A protein surface that mixes acidic, basic and oily side chains poses a chemical problem: a binder must cover the oily parts without stripping water from charges it cannot pair. The site on ribosome-binding factor A from Legionellales was such a surface, spread over strands, loops and helices, and the binder was a nanobody (VHH).

Target sequence: MSSSSKRVRRMADLIQREVSLILRQHVVDPRLQQLVITLVEMSPDLKSARILFTVPDAEMVDDVMQALTKASGFMRSQMAKTAELRYVPKLFFQYDAQLLQAERLSNLIDQVAPSAEQ

Starting nanobody: EVQLQASGGGFVQPGGSLRLSCAASGYDFSDAIMGWFRQAPGKEREFVSAIDLLLPDRTYYADSVKGRFTISRDNSKNTVYLQMNSLRAEDTATYYCAPAAPIGRGFGPKDYKYWGQGTQVTVSS

Folding the sequences together gives this model.
Amino acid sequence: MSSSSKRVRRMADLIQREVSLILRQHVVDPRLQQLVITLVEMSPDLKSARILFTVPDAEMVDDVMQALTKASGFMRSQMAKTAELRYVPKLFFQYDAQLLQAERLSNLIDQVAPSAEQ
Amino acid sequence: EVQLQASGGGFVQPGGSLRLSCAASGYDFSDAIMGWFRQAPGKEREFVSAIDLLLPDRTYYADSVKGRFTISRDNSKNTVYLQMNSLRAEDTATYYCAPAAPIGRGFGPKDYKYWGQGTQVTVSS
């Protein structure tokens, strides 16, 4: 694994911490109060971040996505204030469905596409 | 406006091969999961395969196509490919590409507005 892979993982961890903090301390939208960030995946060039999240009820997902879209510019603005980021990546939010969680485990064990295990 | 165009379909005998292409204009693929879907006459659209363009070693296949179809991408051409080998009559369908989102144990289209005309694959002896 190259040093760029370690840099990508470190940046993903930083983004997860910063976005979680911003959502708790600076965003008051009630649709975002039950959201939990589960994982951040960074592009290798560090210009894009996919932020995976869960909510208590899958029916909330559309409303939460709409709220995150409205808050994205504010979140990037808050992230720009930290000295740890040279560039603030584009933020893409995605619901962390059961299939994606199972696929992360499968990719560690098996290269075949996920089967109907559940 | 975003346009996703599937191409590469055709008429082929059972056991044959085809390679489909999905090219996009006006869409930022940097975070997308791109999917292939198909629809035969009188049937529901179904998931075929998907590739994660942010993390490109992640690929997904419907059980009916595992081992026969291979999804891939060429970032230099902003194009996703579906290599279809060992084709069978039941693979006959119109094939579409679109951004995909997980649903249950497979994938569905993220937004139906990206569906183009598709490309016809006909497998017949």

Nothing was measured; every structure and outcome here was computed. Numbering runs sequentially along each chain, not by an antibody scheme. Every swap was in the binder, and each step was built on and compared with the reference, the best design up to then. Only swaps that produced a new reference were carried forward.

## Step 1: Ser30Asp/Leu55Ile

These swaps lay in the binding loops CDR1 and CDR2. The starting design could not be placed reliably, so the old contacts were unknown. Predicted binding moved upward, and the pair became the reference. Asp30 rested on target Phe92 and Ile55 on target Glu41. Either contact may have helped settle the binder.

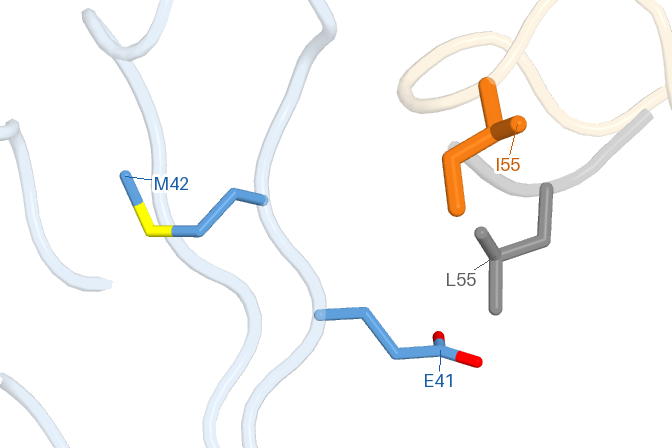
Leu55Ile with target Glu41 and Met42; close-ups show the old side chain gray, the new one orange and target residues blue. Each close-up shows one of several predicted models, with close polar atoms joined by dashes; some don't hold up in repeat predictions, and the text doesn't count them.

## Step 2: Leu54Ile

In CDR2, Leu54 lay against target Glu41, Ser43, Ser48 and Arg50. Leu54Ile made for a far worse predicted binder. No dependable pose remained. Isoleucine weighs the same as leucine but branches nearer the backbone, so shape probably mattered here.

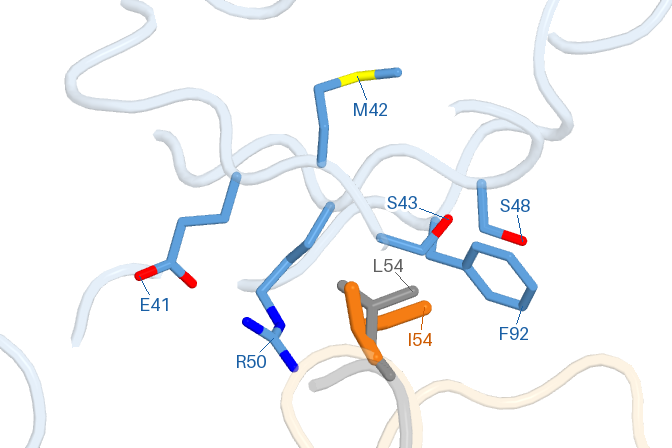
Leu54Ile with target Glu41, Ser43, Ser48 and Arg50.

## Step 3: Asp31Gly

Asp31 in CDR1 touched target Phe92 and had a backbone hydrogen bond to target Arg50. According to the model, Asp31Gly increased binding, and it joined the reference. Gly31 kept that bond but left Phe92, while the binder shifted and its Pro56 met target Pro44. A smaller, more flexible residue may have allowed better seating.

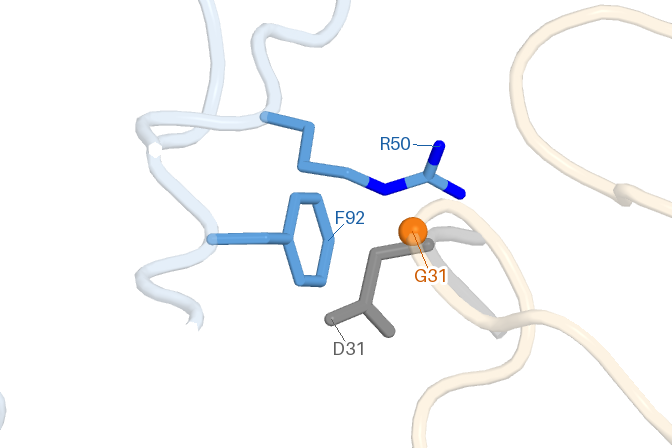
Asp31Gly with target Arg50 and Phe92.

## Step 4: Ile103Thr/Tyr112Phe

Neither of these CDR3 residues had a lasting target contact. With both swaps, the binder was expected to bind more tightly, and it became the reference. The pose moved, but neither new residue found a steady partner, leaving the gain unexplained.

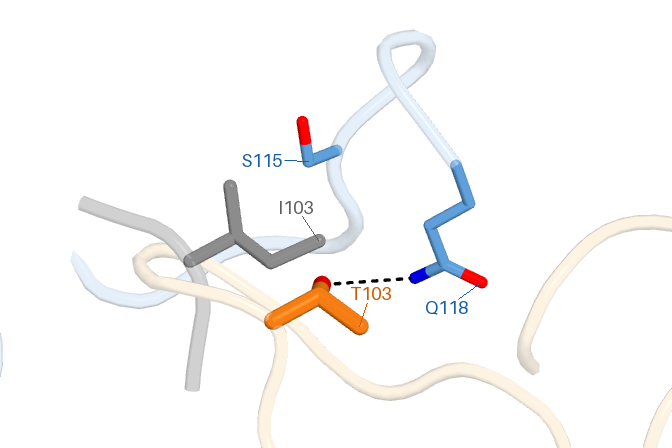
Ile103Thr with target Ser115 and Gln118.

## Step 5: Asp30Gly/Gly31Leu

In CDR1, Asp30 formed a salt bridge with target Lys90 and leaned on Phe92, while Gly31 held its backbone bond to target Arg50. Predicted binding fell steeply. The binder could no longer be placed reliably. Losing the charge pair, crowding position 31, or both could have been responsible.

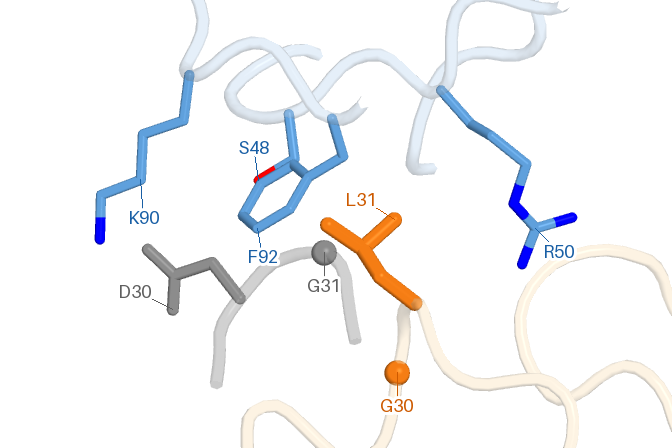
Asp30Gly/Gly31Leu with target Ser48, Arg50, Lys90 and Phe92.

## Step 6: Arg58Met/Gly108Ser

Arg58 in CDR2 paired with target Glu41, close to the like charge of target Arg50; Gly108 in CDR3 had no regular partner. The swaps made for a much worse binder in the prediction. Neither new residue engaged steadily, and the shifted binder's Pro102 left target Leu100. The lost salt bridge was a plausible cause, though Gly108Ser may have contributed.

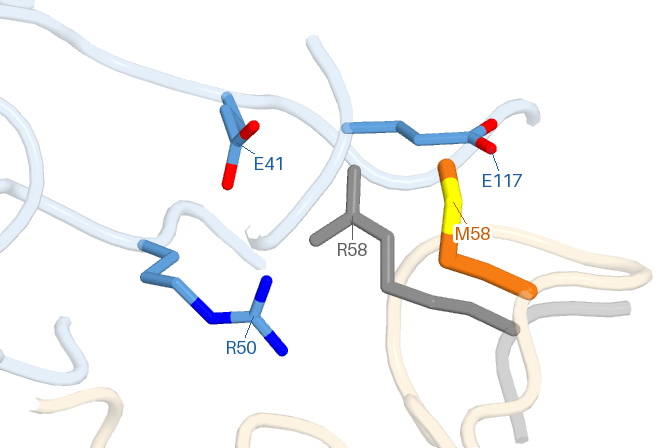
Arg58Met with target Glu41, Arg50 and Glu117.

## Step 7: Asp52Ser/Lys110Met

Asp52 in CDR2 formed a salt bridge with target Arg50, near the target's acidic Glu41. Lys110 in CDR3 grazed target Met65 and Phe93. According to the model, the swaps greatly decreased binding. No trustworthy pose emerged, perhaps because Arg50 lost its counter-charge, although the two swaps changed things together.

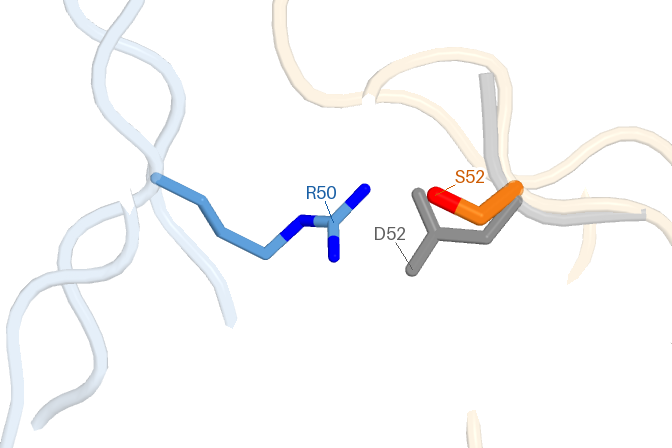
Asp52Ser with target Arg50, the variant laid onto the earlier design's pose.

## Step 8: Leu54Ile

This swap recurred on the updated reference, where Leu54 still contacted target Glu41, Ser43, Ser48 and Arg50. With it, the binder was expected to bind far less tightly. Ile54 kept all those partners except Glu41, but the pose shifted and binder Asp28 came off target Phe92. Leucine's shape again seemed the better fit.

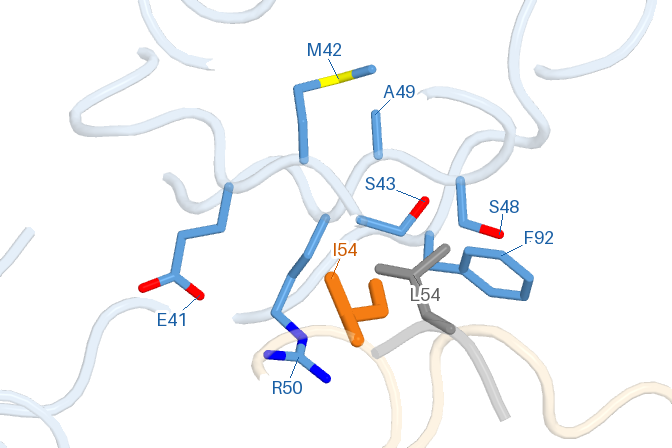
Leu54Ile with target Glu41, Met42, Ser43, Ser48 and Arg50.

## Step 9: Gly31Pro/Ile55Val

Gly31 bonded through its backbone to target Arg50, and Ile55 brushed target Glu41, Met42 and Arg50. The direction of predicted binding was sharply downward. Val55 kept the light contacts, but Pro31 lost the bond and only skimmed target Phe92. Binder Ala32 replaced Asp28 and Asp30 on that ring, and Asp28 lost its salt bridge to target Lys90. Proline's rigidity may have distorted CDR1, though its effect was not isolated.

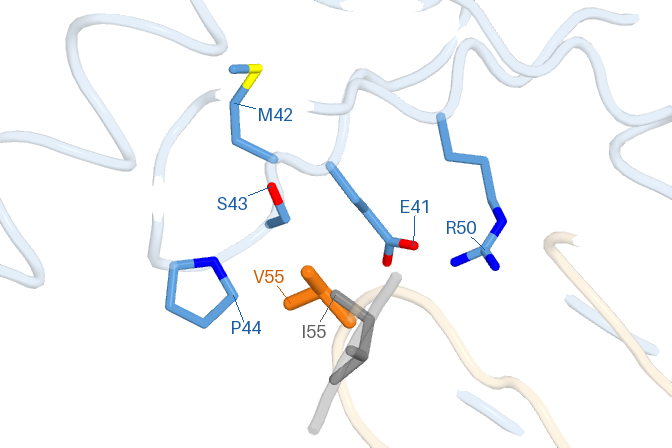
Ile55Val with target Glu41, Met42 and Arg50.

## Step 10: Arg58Lys

Arg58 was salt-bridged to target Glu41, near target Arg50. Arg58Lys made for a worse predicted binder. Lys58 scarcely reached Glu41, although binder Ala32 gained a backbone hydrogen bond to Arg50. Charge alone seemed insufficient; arginine's longer reach and forked tip probably suited the carboxylate better.

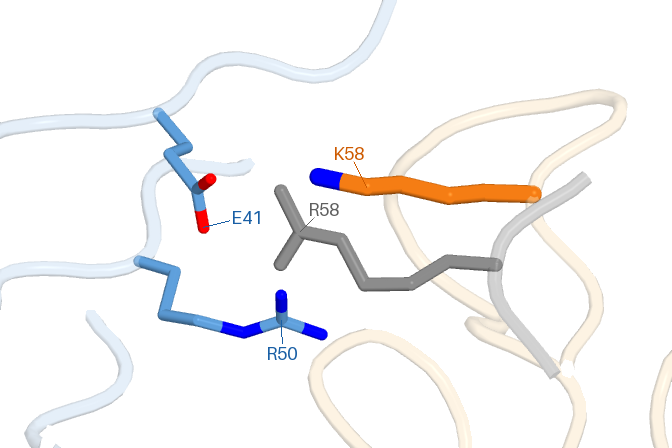
Arg58Lys with target Glu41 and Arg50.

## Step 11: Gly106His

Gly106 in CDR3 made no consistent target contact. In the model, Gly106His strongly decreased binding. His106 found no steady partner either, yet the binder moved: its Tyr60 met target Leu105, while its Asp28 and Pro102 left target Phe92 and Leu100, respectively. Glycine may have permitted a loop shape that histidine disfavored.

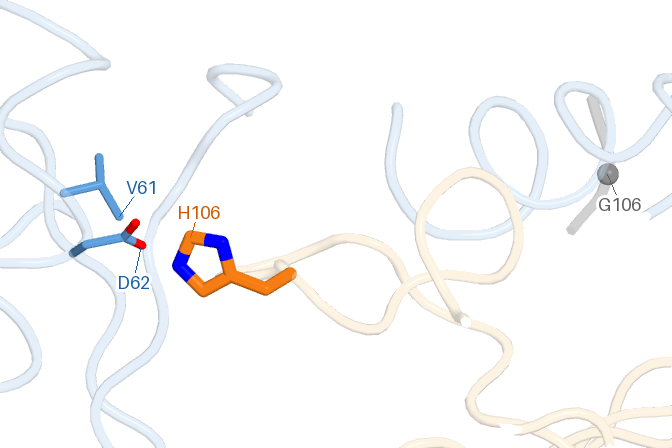
Gly106His with target Val61 and Asp62, the old binder laid onto the new pose.

## Step 12: Ala100Leu

Ala100 in CDR3 had no stable contact with the target. With Ala100Leu, the binder was expected to bind more tightly, and it became the reference. The new leucine met the target's own Leu100, probably burying oily surface beyond alanine's reach, while binder Pro102 gave up that contact. In the shifted pose, binder Thr59 gained a backbone hydrogen bond to target Asn107, Tyr60 rested on target Glu103, and Arg58 approached the like charge of target Arg104.

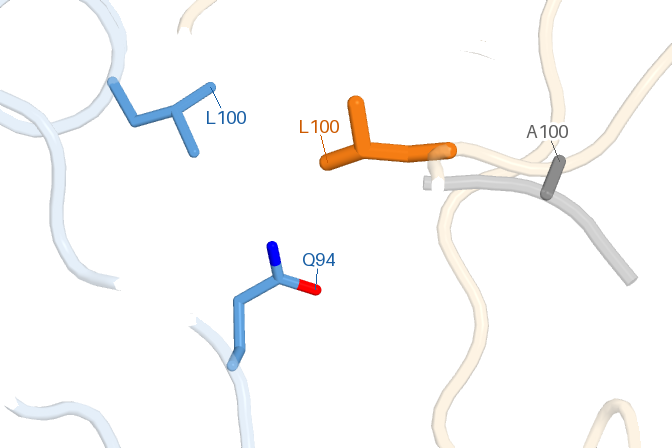
Ala100Leu with target Gln94 and Leu100.

## Step 13: Asp52Ser

Asp52, still paired with target Arg50 near Glu41, was now swapped alone. Computed binding dropped steeply. Ser52 hydrogen-bonded to Arg50, apparently a poor substitute for a salt bridge. Binder Pro56 also left target Pro44, Arg105 moved its packing from target Ala97 to Ala58, and Phe107 moved from target Glu103 to Leu99.

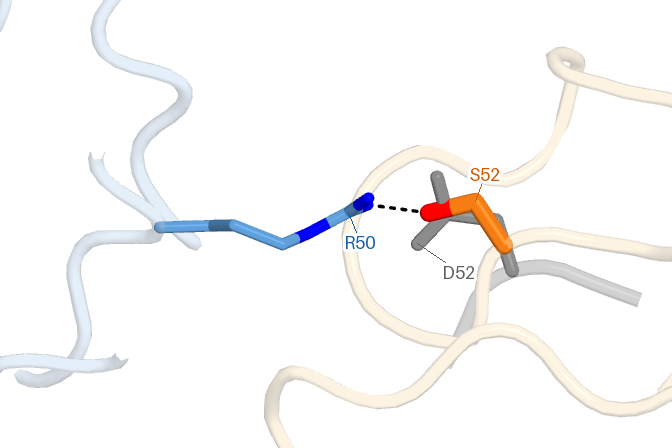
Asp52Ser with target Arg50.

## Step 14: Arg105Lys

Arg105 in CDR3 lay along target Tyr95 and Ala97 and hydrogen-bonded to the backbone of target Ala58. According to the model, Arg105Lys left binding about the same, and the reference stood. Lys105 kept the packing without the bond, suggesting that the bond added little.

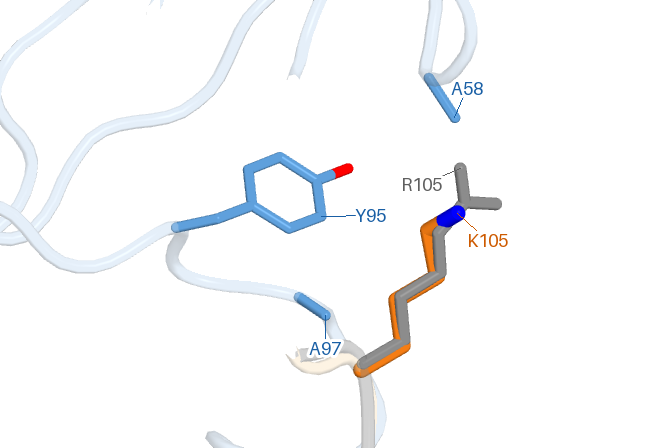
Arg105Lys with target Ala58, Tyr95 and Ala97.

## Step 15: Leu100Phe/Gly104Ala

In CDR3, Leu100 sat against target Leu100, and Gly104 lightly touched target Gln94, Tyr95, Ala97 and Leu100. With these swaps, the binder was expected to bind much less tightly. Phe100 only grazed target Leu105 and Ile109, Ala104 met target Ala58 and Val61, and binder Ile33 and Pro56 left target Arg50 and Pro44. Extra bulk at either position may have displaced the binder.

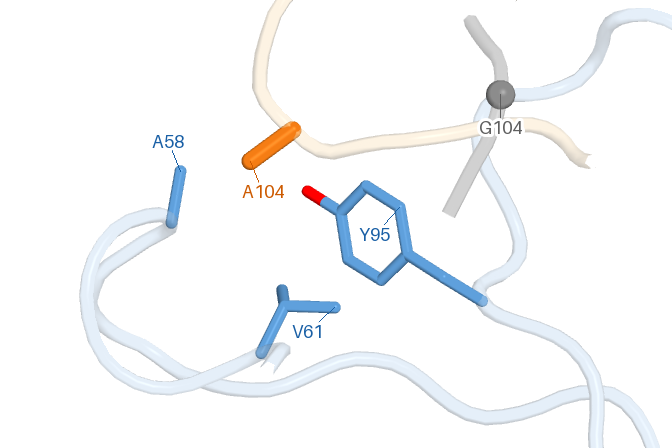
Gly104Ala with target Ala58, Val61 and Tyr95, the old binder laid onto the new pose.

## Step 16: Gly104Glu

Gly104, with its light contacts around target Tyr95, was next swapped alone. Predicted binding went sharply downward. Glu104 merely brushed target Gln98. The shifted binder gained contacts with target Gln94 and Leu105 but lost those from its Asp30 to Lys90, Ile33 to Arg50 and Pro56 to Pro44. The reference pose probably had little room for a side chain here.

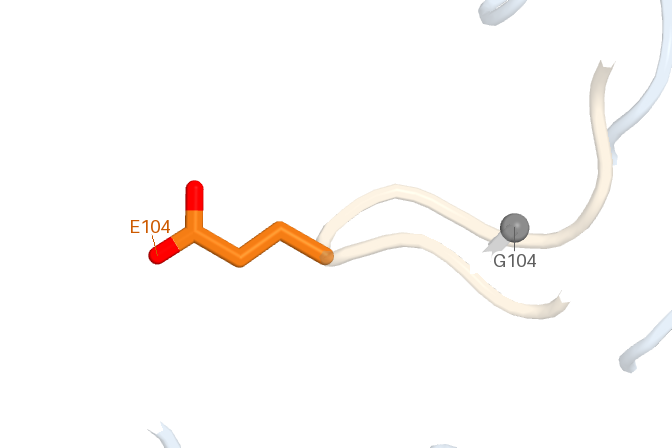
Gly104Glu, the old binder laid onto the new pose, with no target residue close enough to draw.

## Step 17: Thr103Lys

By this point, Thr103 in CDR3 nestled against target Val61 and Met65. Thr103Lys made for a worse binder in the model. Lys103 traded those partners for a salt bridge with target Asp62, while binder Thr59 lost its bond to target Asn107 and Phe107 left target Glu103. The charge pair apparently did not repay these losses.

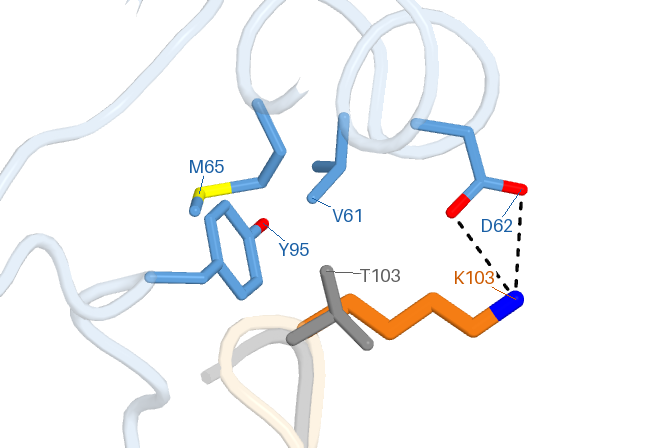
Thr103Lys with target Val61, Asp62, Met65 and Tyr95.

## Step 18: Lys113Arg

Lys113 in CDR3 had no persistent target partner. According to the model, Lys113Arg left binding essentially unaffected, and it was not kept. Arg113 also stayed unengaged, which may explain the tolerance, although binder Thr59 and Phe107 again lost their contacts with target Asn107 and Glu103.

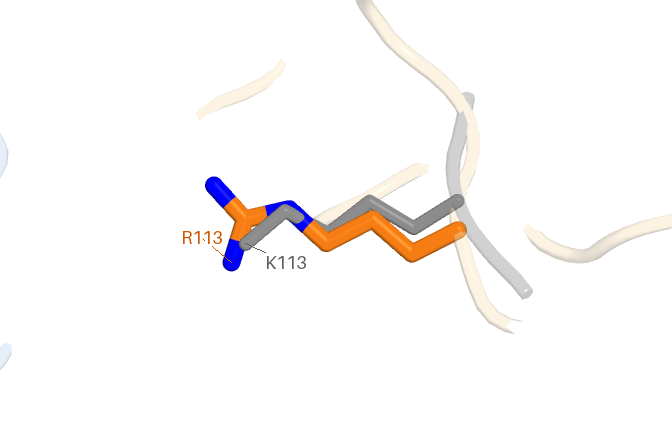
Lys113Arg, with no target residue close enough to draw.

## The resulting design and what the target wanted

The best design came from step 12 and carried Ser30Asp/Asp31Gly/Leu55Ile/Ala100Leu/Ile103Thr/Tyr112Phe. It was predicted to bind far better than the start, with a confidently modelled interface.

Final sequence: EVQLQASGGGFVQPGGSLRLSCAASGYDFDGAIMGWFRQAPGKEREFVSAIDLLIPDRTYYADSVKGRFTISRDNSKNTVYLQMNSLRAEDTATYYCAPLAPTGRGFGPKDFKYWGQGTQVTVSS

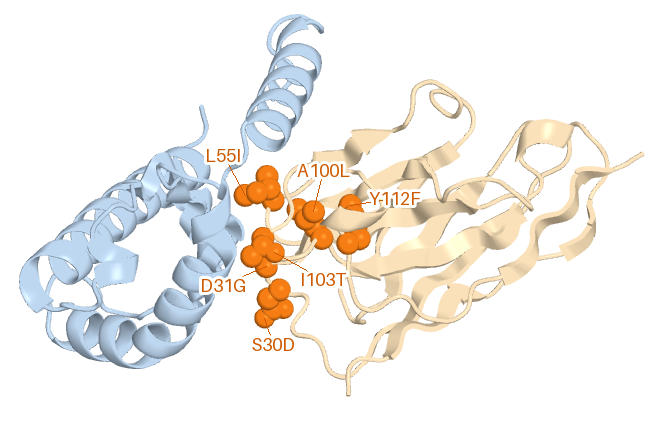
The whole final complex, target pale blue and binder pale orange, with side chains that differ from the start as orange spheres.

On the target's strands, the predictions favored matched charges: binder Asp28 and Asp30 facing target Lys90 while covering Phe92, Asp52 facing target Arg50, and Arg58 facing target Glu41. Alongside these, they favored leucine at binder position 54 and glycine at 31.

In CDR3, they favored moderately sized packing residues, with Leu100 on target Leu100 and Thr103 on target Val61 and Met65. Between these, binder Ala101 and Pro102 made backbone hydrogen bonds along target Gln94 and Tyr95. Arginine and lysine served about equally at binder positions 105 and 113.

The predictions argued against isoleucine at binder position 54, serine at 52, lysine at 58 or 103, and large residues in place of Gly104 or Gly106. Leucine or proline at 31 and phenylalanine at 100 also looked risky, though each was tried only alongside another swap.